Biochemist: An arginine sits among the leucines and valines of this site, on a DUF302 domain-containing protein from Coriobacteriia. The binder is a 91-residue minibinder.

The target sequence is: MELAYARSCRAPYETIVEAVEQIAAAHGFRISEKRDIQAMLAAKGFSIAPLTIFEVLPIGEGTEWSDLPEVIVRCRLHVAVIDDETHVGVLRPAALCDALLRSPVEDLIRDLDAAVVAFVDEIAAT

The starting binder is: MKKIRKAELYLKADDYELRFKVSLKKNEVDVDFEENYQRLESKLSIEVFISFIMTYVEYKVSEEFDEEDAKKLDKKLGKFFEKIFGGDDER

Backbone model:
């Protein structure tokens, strides 16, 4: 299983970054953190292409999501420029479960995995 | 550009042994990850690699390490990223 699900985008980088913020709630996510990795590395003297990493969490009080490990629930989504093209992707909860927890992927984790894939697909369609 | 940058992060605590070996060639990262005699090899893009290492570090700091070991890991990570992104003259 590949570690990430990613799509190429037609819209410019800044538009896709904004789309993540605007679309998250409709897919049941809130953004808990946004990191401009390009700016962070530039402050230390390193130059890379644009890269933003978001941390997103499922919205839900008293939901089944609270039973999952935080490492699975705290989903990391990236927006990057690769060869002058904008890409959006996410570390897959199912892949992290396999790689880090080395446990069977349960239905709840499959549901979260499907939700982040759908989120990425809608962002990429912008 | 065929320049290959390599870095290794190694950490050992009482009941724990961790090794990341990384080769960066252009925008592709070969990862050789070993934890307590279990091994994962993978080929990642740079953005996926950064996301994964951030996720992994947060997981290990929250689950395995006391405060002293977390500081050691943070220092080692800084040097590890300098090797990958900045070469020998960055701190």
């Amino acid at each position: 299983m590949e570690l990430a699900y990613a799509r190429s985008c037609r819209a410019p980088y800044e538009t896709i970054v904004e789309a993540v913020e605007q679309i998250a709630a409709a897919h049941g996510f809130r953004i808990s953190e946004k990191r401009d990795i390009q700016a962070m590395l530039a402050a230390k003297g390193f130059s890379i292409a644009p890269l933003t990493i978001f941390e997103v969490l499922p919205i839900g009080e008293g939901t089944e999501w609270s039973d999952l490990p935080e490492v699975i629930v705290r989903c990391r989504l990236h927006v990057a420029v690769i060869d002058d093209e904008t890409h959006v992707g996410v570390l897959r909860p199912a892949a992290l479960c396999d790689a880090l927890l080395r446990s069977p992927v349960e239905d709840l984790i499959r549901d979260l995995d499907a939700a982040v894939v759908a989120f990425v697909d809608e962002i990429a369609a912008t | 550009m065929k320049k290959i940058r390599k870095a290794e992060l190694y950490l050992k605590a009482d009941d724990y042994e961790l090794r990341f070996k990384v080769s960066l060639k252009k925008n592709e990262v070969d990862v050789d990850f070993e934890e307590n005699y279990q091994r994962l090899e993978s080929k990642l893009s740079i953005e996926v690699f950064i996301s994964f290492i951030m996720t992994y570090v947060e997981y290990k700091v929250s689950e395995e390490f006391d405060e002293e070991d977390a500081k050691k890991l943070d220092k080692k990570l800084g040097k590890f990223f300098e090797k990958i992104f900045g070469g020998d003259d960055e701190r």

Structural biologist: That is the target's Arg76, on a strand facing the binder's first helix. All the structures and changes in binding here come from computation, not experiment.

Biochemist: The first round is V48I/S51G/E58K/E90Q. How does it fare?

Structural biologist: It ranks worse, so the starting binder remains the working design. Originally, Val48 rests on the target's Leu3 and Ala4, Ser51 meets its Leu91, and Glu58 forms a salt bridge with its Arg76, while Glu90 only grazes its Lys44. Lysine could repel that arginine, and glycine could loosen the helix, but the variant has no reliable pose to check either idea against.

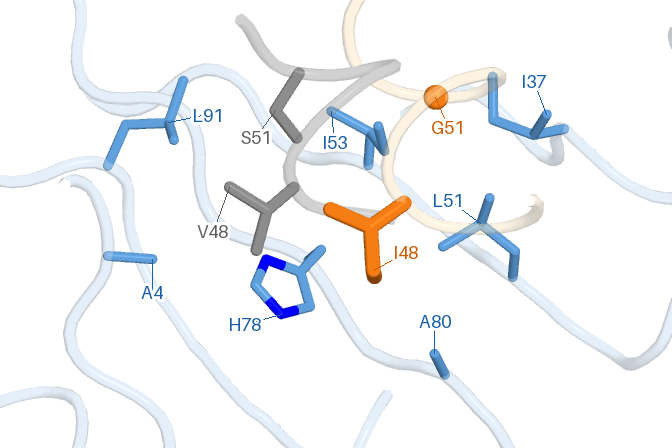
V48I/S51G near the target's Ala4, His78 and Leu91, with old side chains gray, new ones orange and target residues blue. Only one of the repeated predictions is pictured each time, with dashes for its possible hydrogen bonds; the description keeps to bonds found in a majority of the models.

Biochemist: What about Y59H, farther along the first helix?

Structural biologist: The ranking hardly moves, and tyrosine stays. Tyr59 lies against the target's Val71, Leu100 and Leu101, whereas the smaller histidine reaches only Val71. Those two leucine contacts apparently contribute little from this position.

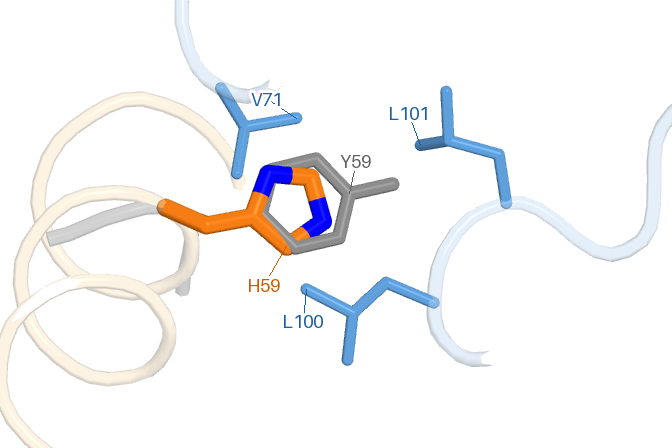
Y59H beside the target's Val71, Leu100 and Leu101.

Biochemist: And G78D, in the second helix?

Structural biologist: There is no clear predicted change, so it is not kept. Glycine has no steady partner, and aspartate gains a salt bridge to the target's Lys44. Elsewhere, contacts form with the target's Ile37 and Phe46, but some with its Arg76 and Leu96 disappear, including a hydrogen bond from the binder's Thr55. The gains and losses may cancel.

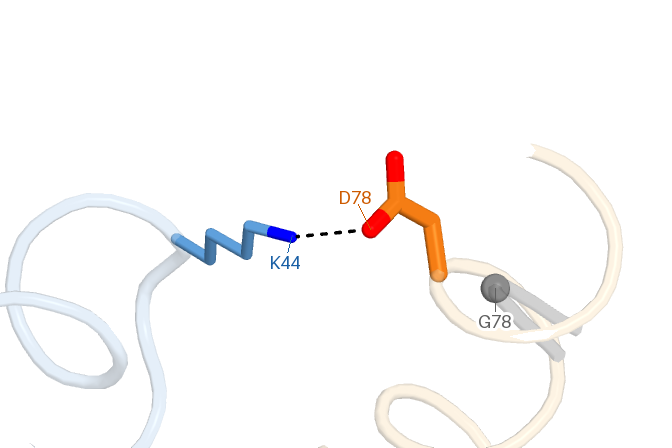
G78D with the target's Lys44.

Biochemist: What does E47P do?

Structural biologist: The modelled interface improves, and Pro47 joins the working design. Both side chains sit against the target's Leu51, His78, Ala80 and Ile82, a largely nonpolar stretch of sheet. A proline ring probably suits that surface better than a carboxylate, and proline is often comfortable near the start of a helix, as here. The binder also gains a hydrogen bond from Asn27 to the target's Asp83, and a contact from Ile50 to the target's Ile37.

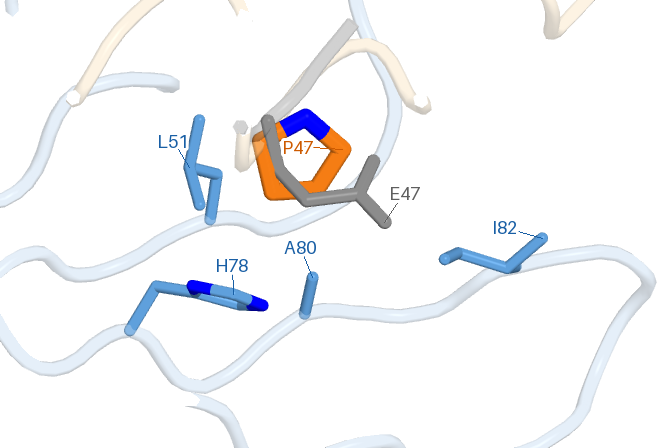
E47P against the target's Leu51, His78, Ala80 and Ile82.

Biochemist: How does L44W/F52M compare with that?

Structural biologist: It ranks about level and is set aside. Tryptophan, on a binder strand, touches the target's Leu3 just as leucine does. Methionine keeps Phe52's contacts with the target's Leu3 and Leu96 but trades Leu100 for Leu91. A few contacts elsewhere lapse, yet this leucine patch seems to tolerate different hydrophobic shapes.

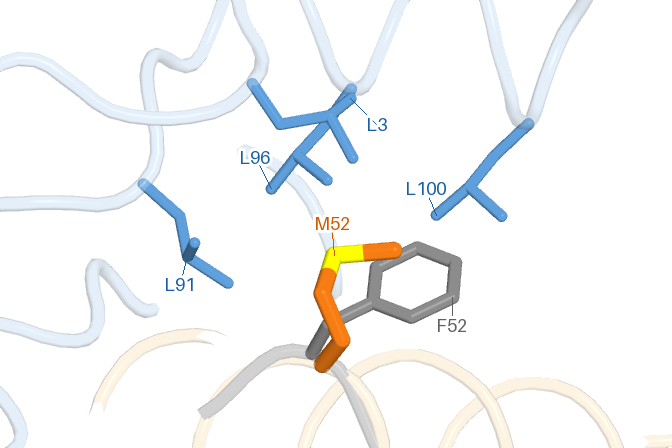
F52M among the target's Leu3, Leu91, Leu96 and Leu100.

Biochemist: What comes of E35M/P47H/F81W/E82L?

Structural biologist: A predicted loss, so none is retained. In the working design, Pro47 occupies its patch of sheet, Glu82 leans on the target's Phe46, and Phe81 and Glu35 merely brush the target's Phe46 and Arg102, respectively. The variant cannot be placed with confidence. Histidine may fit poorly where proline sits, though any of the four could be responsible.

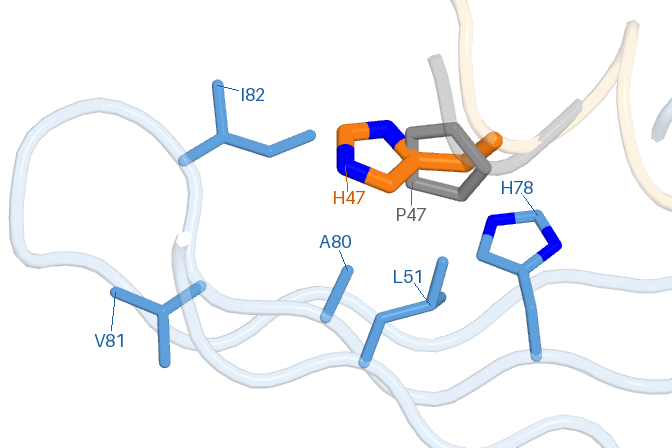
P47H with the target's Leu51, His78, Ala80 and Ile82.

Biochemist: And Y59H again, now with Pro47 present?

Structural biologist: Once more the calculation has no real preference, and Tyr59 remains. Histidine again holds on to the target's Val71 while giving up Leu100 and Leu101, which supports the earlier reading.

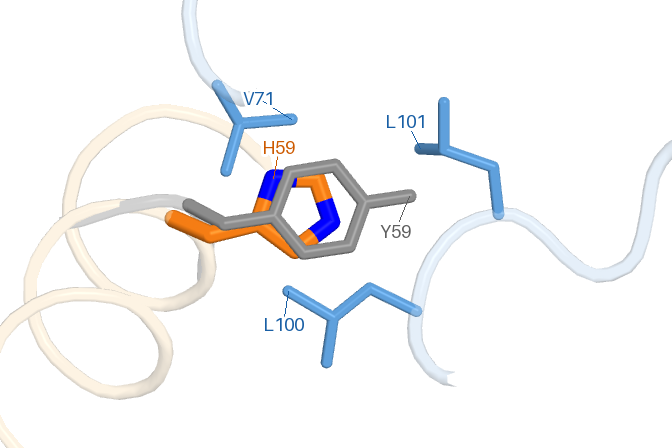
Y59H near the target's Val71, Leu100 and Leu101.

Biochemist: What happens with Y37D/Q38N?

Structural biologist: The pair is favored by the calculation and carried forward. Tyr37, in a loop, has no regular contact, while aspartate just reaches the target's Arg102. On the adjoining strand, Asn38 preserves glutamine's hydrogen bond to that arginine without lying against it. A negative charge near Arg102 plausibly helps, but neither substitution appears alone. The gain comes even though the binder's Thr55 loses its hydrogen bond to the target's Arg76, and Tyr59 leaves the target's Leu100.

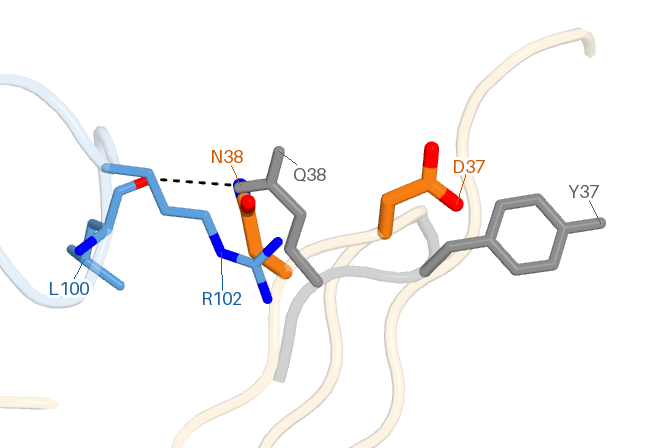
Y37D/Q38N near the target's Leu100 and Arg102, with the old binder laid onto the new pose.

Biochemist: How about G78D/K83G?

Structural biologist: The result is essentially unchanged, and so is the working design. Asp78 again pairs with the target's Lys44, while binder position 83 has no lasting contact either way. That salt bridge has now appeared twice without a benefit, perhaps because pairing the charges barely repays the cost of displacing their water.

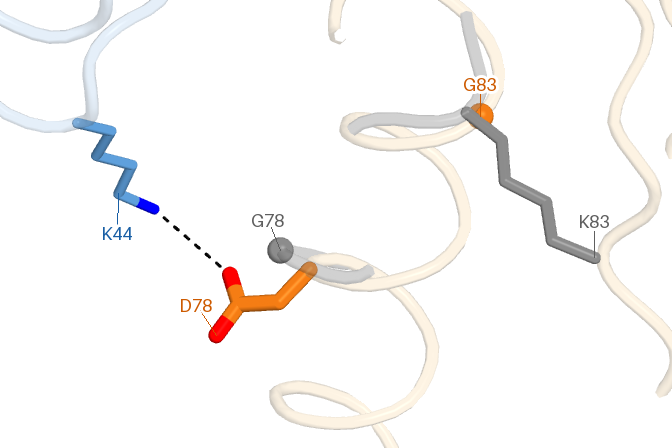
G78D/K83G with the target's Lys44.

Biochemist: Where does I46V/Y59H/S62K/G87K land?

Structural biologist: It ranks better, and all four enter the working design. None of the outgoing residues has a steady contact at this stage, not even Tyr59. Now His59 meets the target's Val71, Lys62 forms a salt bridge with its Glu70, and Lys87 lies against its Gly45, while Val46 makes no regular contact. The binder's Phe81 also settles on the target's Phe46. Since Y59H alone is neutral in earlier rounds, the new charge pair is an appealing explanation, but it is never isolated.

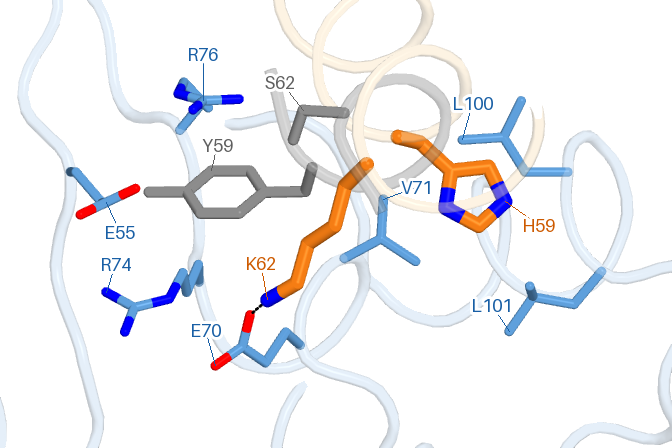
Y59H/S62K near the target's Glu70, Val71 and Arg74.

Biochemist: What does H59M give?

Structural biologist: The modelled interface deteriorates, so histidine stays. Methionine touches the same target residue, Val71, and the binder's Glu58 even adds a salt bridge to the target's Arg35. The contacts do not explain this loss.

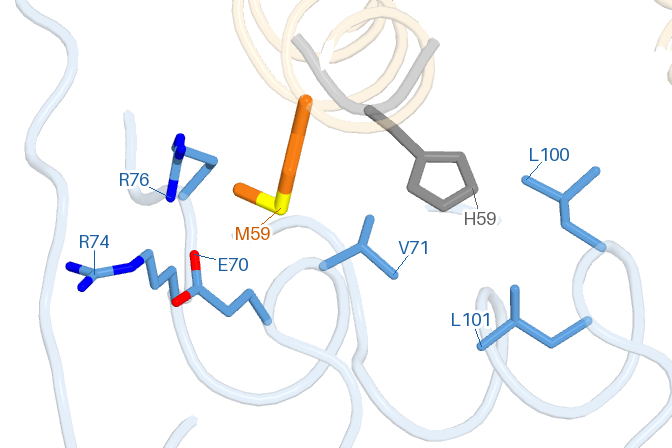
H59M beside the target's Glu70, Val71 and Arg74.

Biochemist: And P47D/I50V?

Structural biologist: That is a large predicted loss, and both are dropped. Beforehand, Pro47 covers the target's Leu51, His78, Ala80 and Ile82, with Ile50 also on Leu51; afterward, no dependable pose emerges. Aspartate would return a charge to a mostly nonpolar patch, consistent with proline outranking glutamate there. Valine's shorter reach could add to the damage.

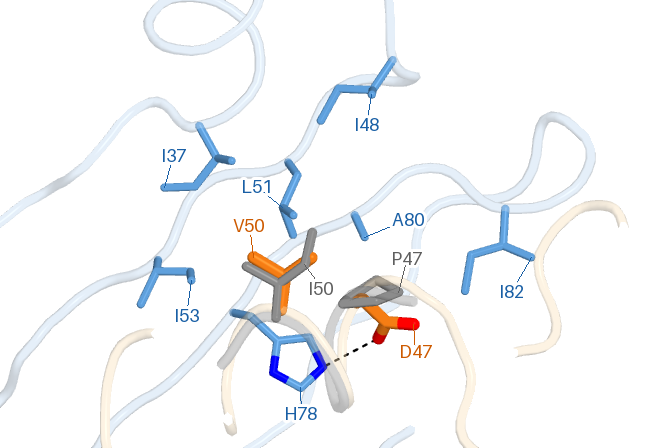
P47D/I50V against the target's Ile37, Leu51, His78, Ala80 and Ile82.

Biochemist: What is the outcome for F52E/T55A?

Structural biologist: It ranks far worse and is discarded. Phe52 nestles among the target's Leu3, Leu96 and Leu100, and in the current working design Thr55 again hydrogen-bonds to the target's Arg76. The variant's placement is uncertain, but glutamate would put a charge among leucines, and alanine has no hydroxyl to offer. Since an earlier round improves despite losing that hydrogen bond, I suspect the charge more.

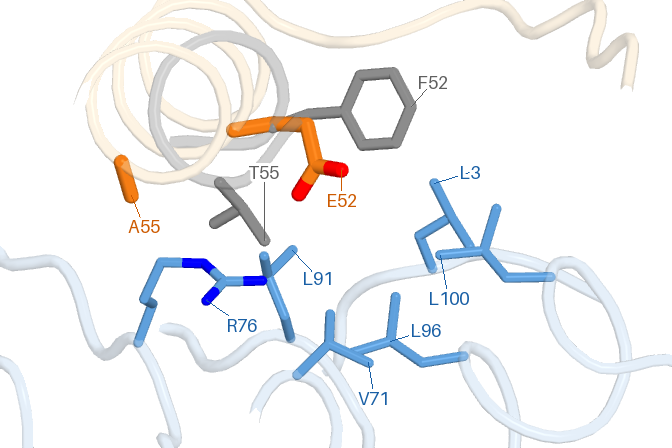
F52E/T55A with the target's Leu3, Arg76, Leu96 and Leu100.

Biochemist: How does N27S/E35Y/E58D/G86A do?

Structural biologist: The calculation disfavors it, and the working design stands. Asn27 touches the target's Ile82 and hydrogen-bonds to its Asp83, whereas serine only skims Ile82. Asp58 loses glutamate's salt bridge to the target's Arg76, along with its closeness to the like-charged Glu55. Contacts at binder positions 35 and 86 stay absent or marginal, and Phe81 comes off the target's Phe46. The lost polar contacts may matter, but the blame cannot be divided.

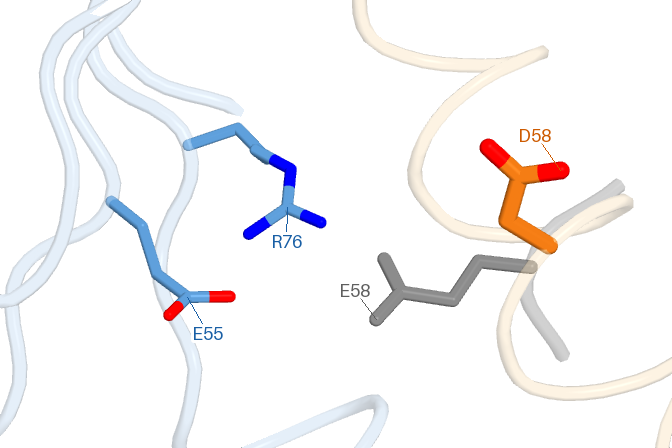
E58D with the target's Glu55 and Arg76.

Biochemist: What about E58D/F80L?

Structural biologist: This brings a predicted gain, and both are adopted. Asp58 has only a glancing contact with the target's Arg76, but it no longer sits close to the target's Glu55. Binder position 80 has no steady partner before or after. Along the first helix, Ile50 reaches the target's Ile37, Met54 shifts from its Arg35 to Arg76, and Thr55 replaces Phe52 on its Leu96. Less repulsion may help, or Leu80 may adjust the binder's own packing. E58D also belongs to the previous, disfavored set, so its companions evidently matter.

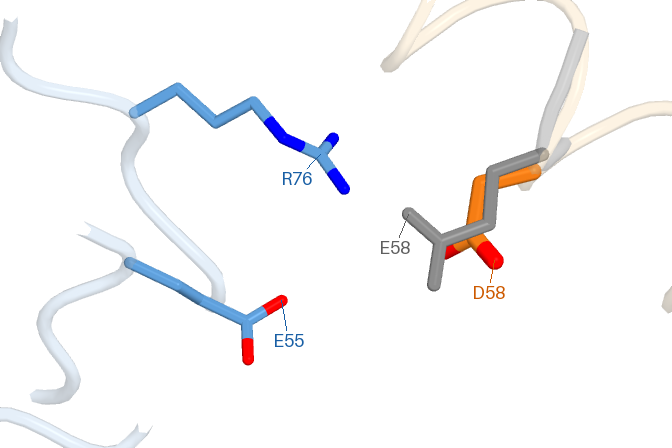
E58D near the target's Glu55 and Arg76.

Biochemist: What follows from F52V/T55D/H59Y/F85N?

Structural biologist: The modelled interface deteriorates sharply, and nothing is kept. In the working design, Phe52 contacts the target's Leu3 and Leu100, Thr55 its Arg76 and Leu96, His59 its Val71, and Phe85 its Phe46 and Ile48. No convincing pose remains. Shrinking one phenylalanine and making the other polar probably strips hydrophobic cover from two patches, and Asp55 would bring a charge beside a leucine. Tyrosine is the least likely culprit, given the earlier ties.

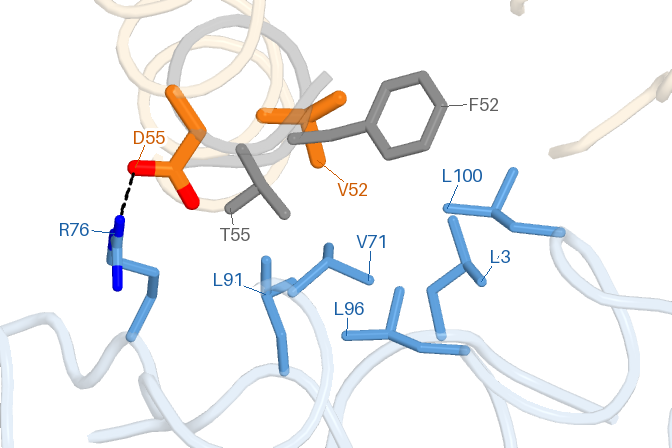
F52V/T55D among the target's Leu3, Arg76, Leu96 and Leu100.

Biochemist: And K26G/V48A?

Structural biologist: It ranks much the same and is not taken up. Binder position 26, in a loop, has no steady contact in either form. Val48 rests on the target's Ala4, while alanine lightly touches its Ala4, His78 and Leu91. Contacts elsewhere form with the target's Leu3, Leu96 and Ala99 and fade at its Ile37 and Ile48, possibly balancing out.

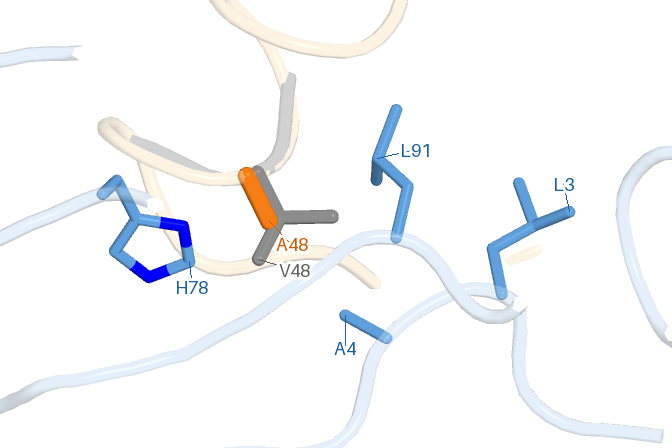
V48A beside the target's Leu3, Ala4, His78 and Leu91.

Biochemist: Which design comes out best overall?

Structural biologist: The one combining E47P, Y37D/Q38N, I46V/Y59H/S62K/G87K and E58D/F80L. It ranks far better than the start, and its interface is predicted with confidence.

Its sequence is: MKKIRKAELYLKADDYELRFKVSLKKNEVDVDFEENDNRLESKLSVPVFISFIMTYVDHKVKEEFDEEDAKKLDKKLGKLFEKIFGKDDER

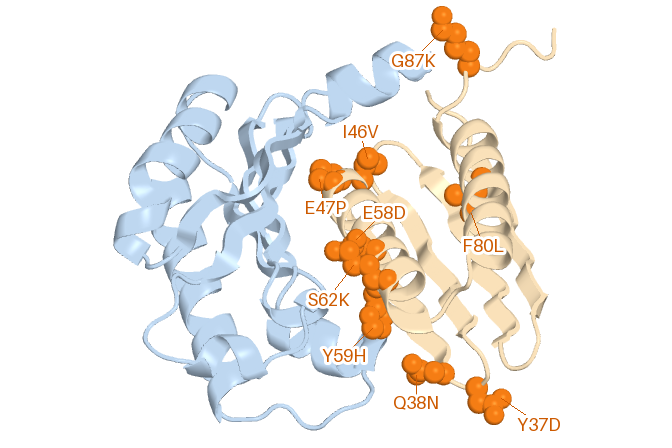
The whole final complex, with the target pale blue, the binder pale orange and side chains that differ from the start as orange spheres.

Biochemist: So what does this target want from a binder?

Structural biologist: The predictions favor a helix with a mostly nonpolar face. The clearest preference is for proline at 47, against the target's Leu51, His78, Ala80 and Ile82. Ile50 covers the target's Ile37 and Leu51, and a large hydrophobic residue at 52, phenylalanine or possibly methionine, suits the leucine patch around its Leu3. From the second helix, Phe85 covers the target's Phe46 and Ile48.

In the best model, the target's Arg76 is met by packing from Met54 and a hydrogen bond from Thr55, with no salt bridge needed from position 58. At 59, histidine or tyrosine is acceptable, while methionine ranks below histidine. Around the rim, the favored sets put Asp37 and Asn38 near the target's Arg102, with Asn38 ultimately hydrogen-bonding to the backbone of its Ala99, and Lys62 beside its Glu70, despite its nearby Arg74. Those residues are supported only in combination.

The calculations most strongly disfavor sets that put acidic residues on the nonpolar face, at 47, 52 or 55, while trimming other contacting side chains. An extra salt bridge from binder position 78 brings no predicted benefit, so a new contact is not in itself a better design.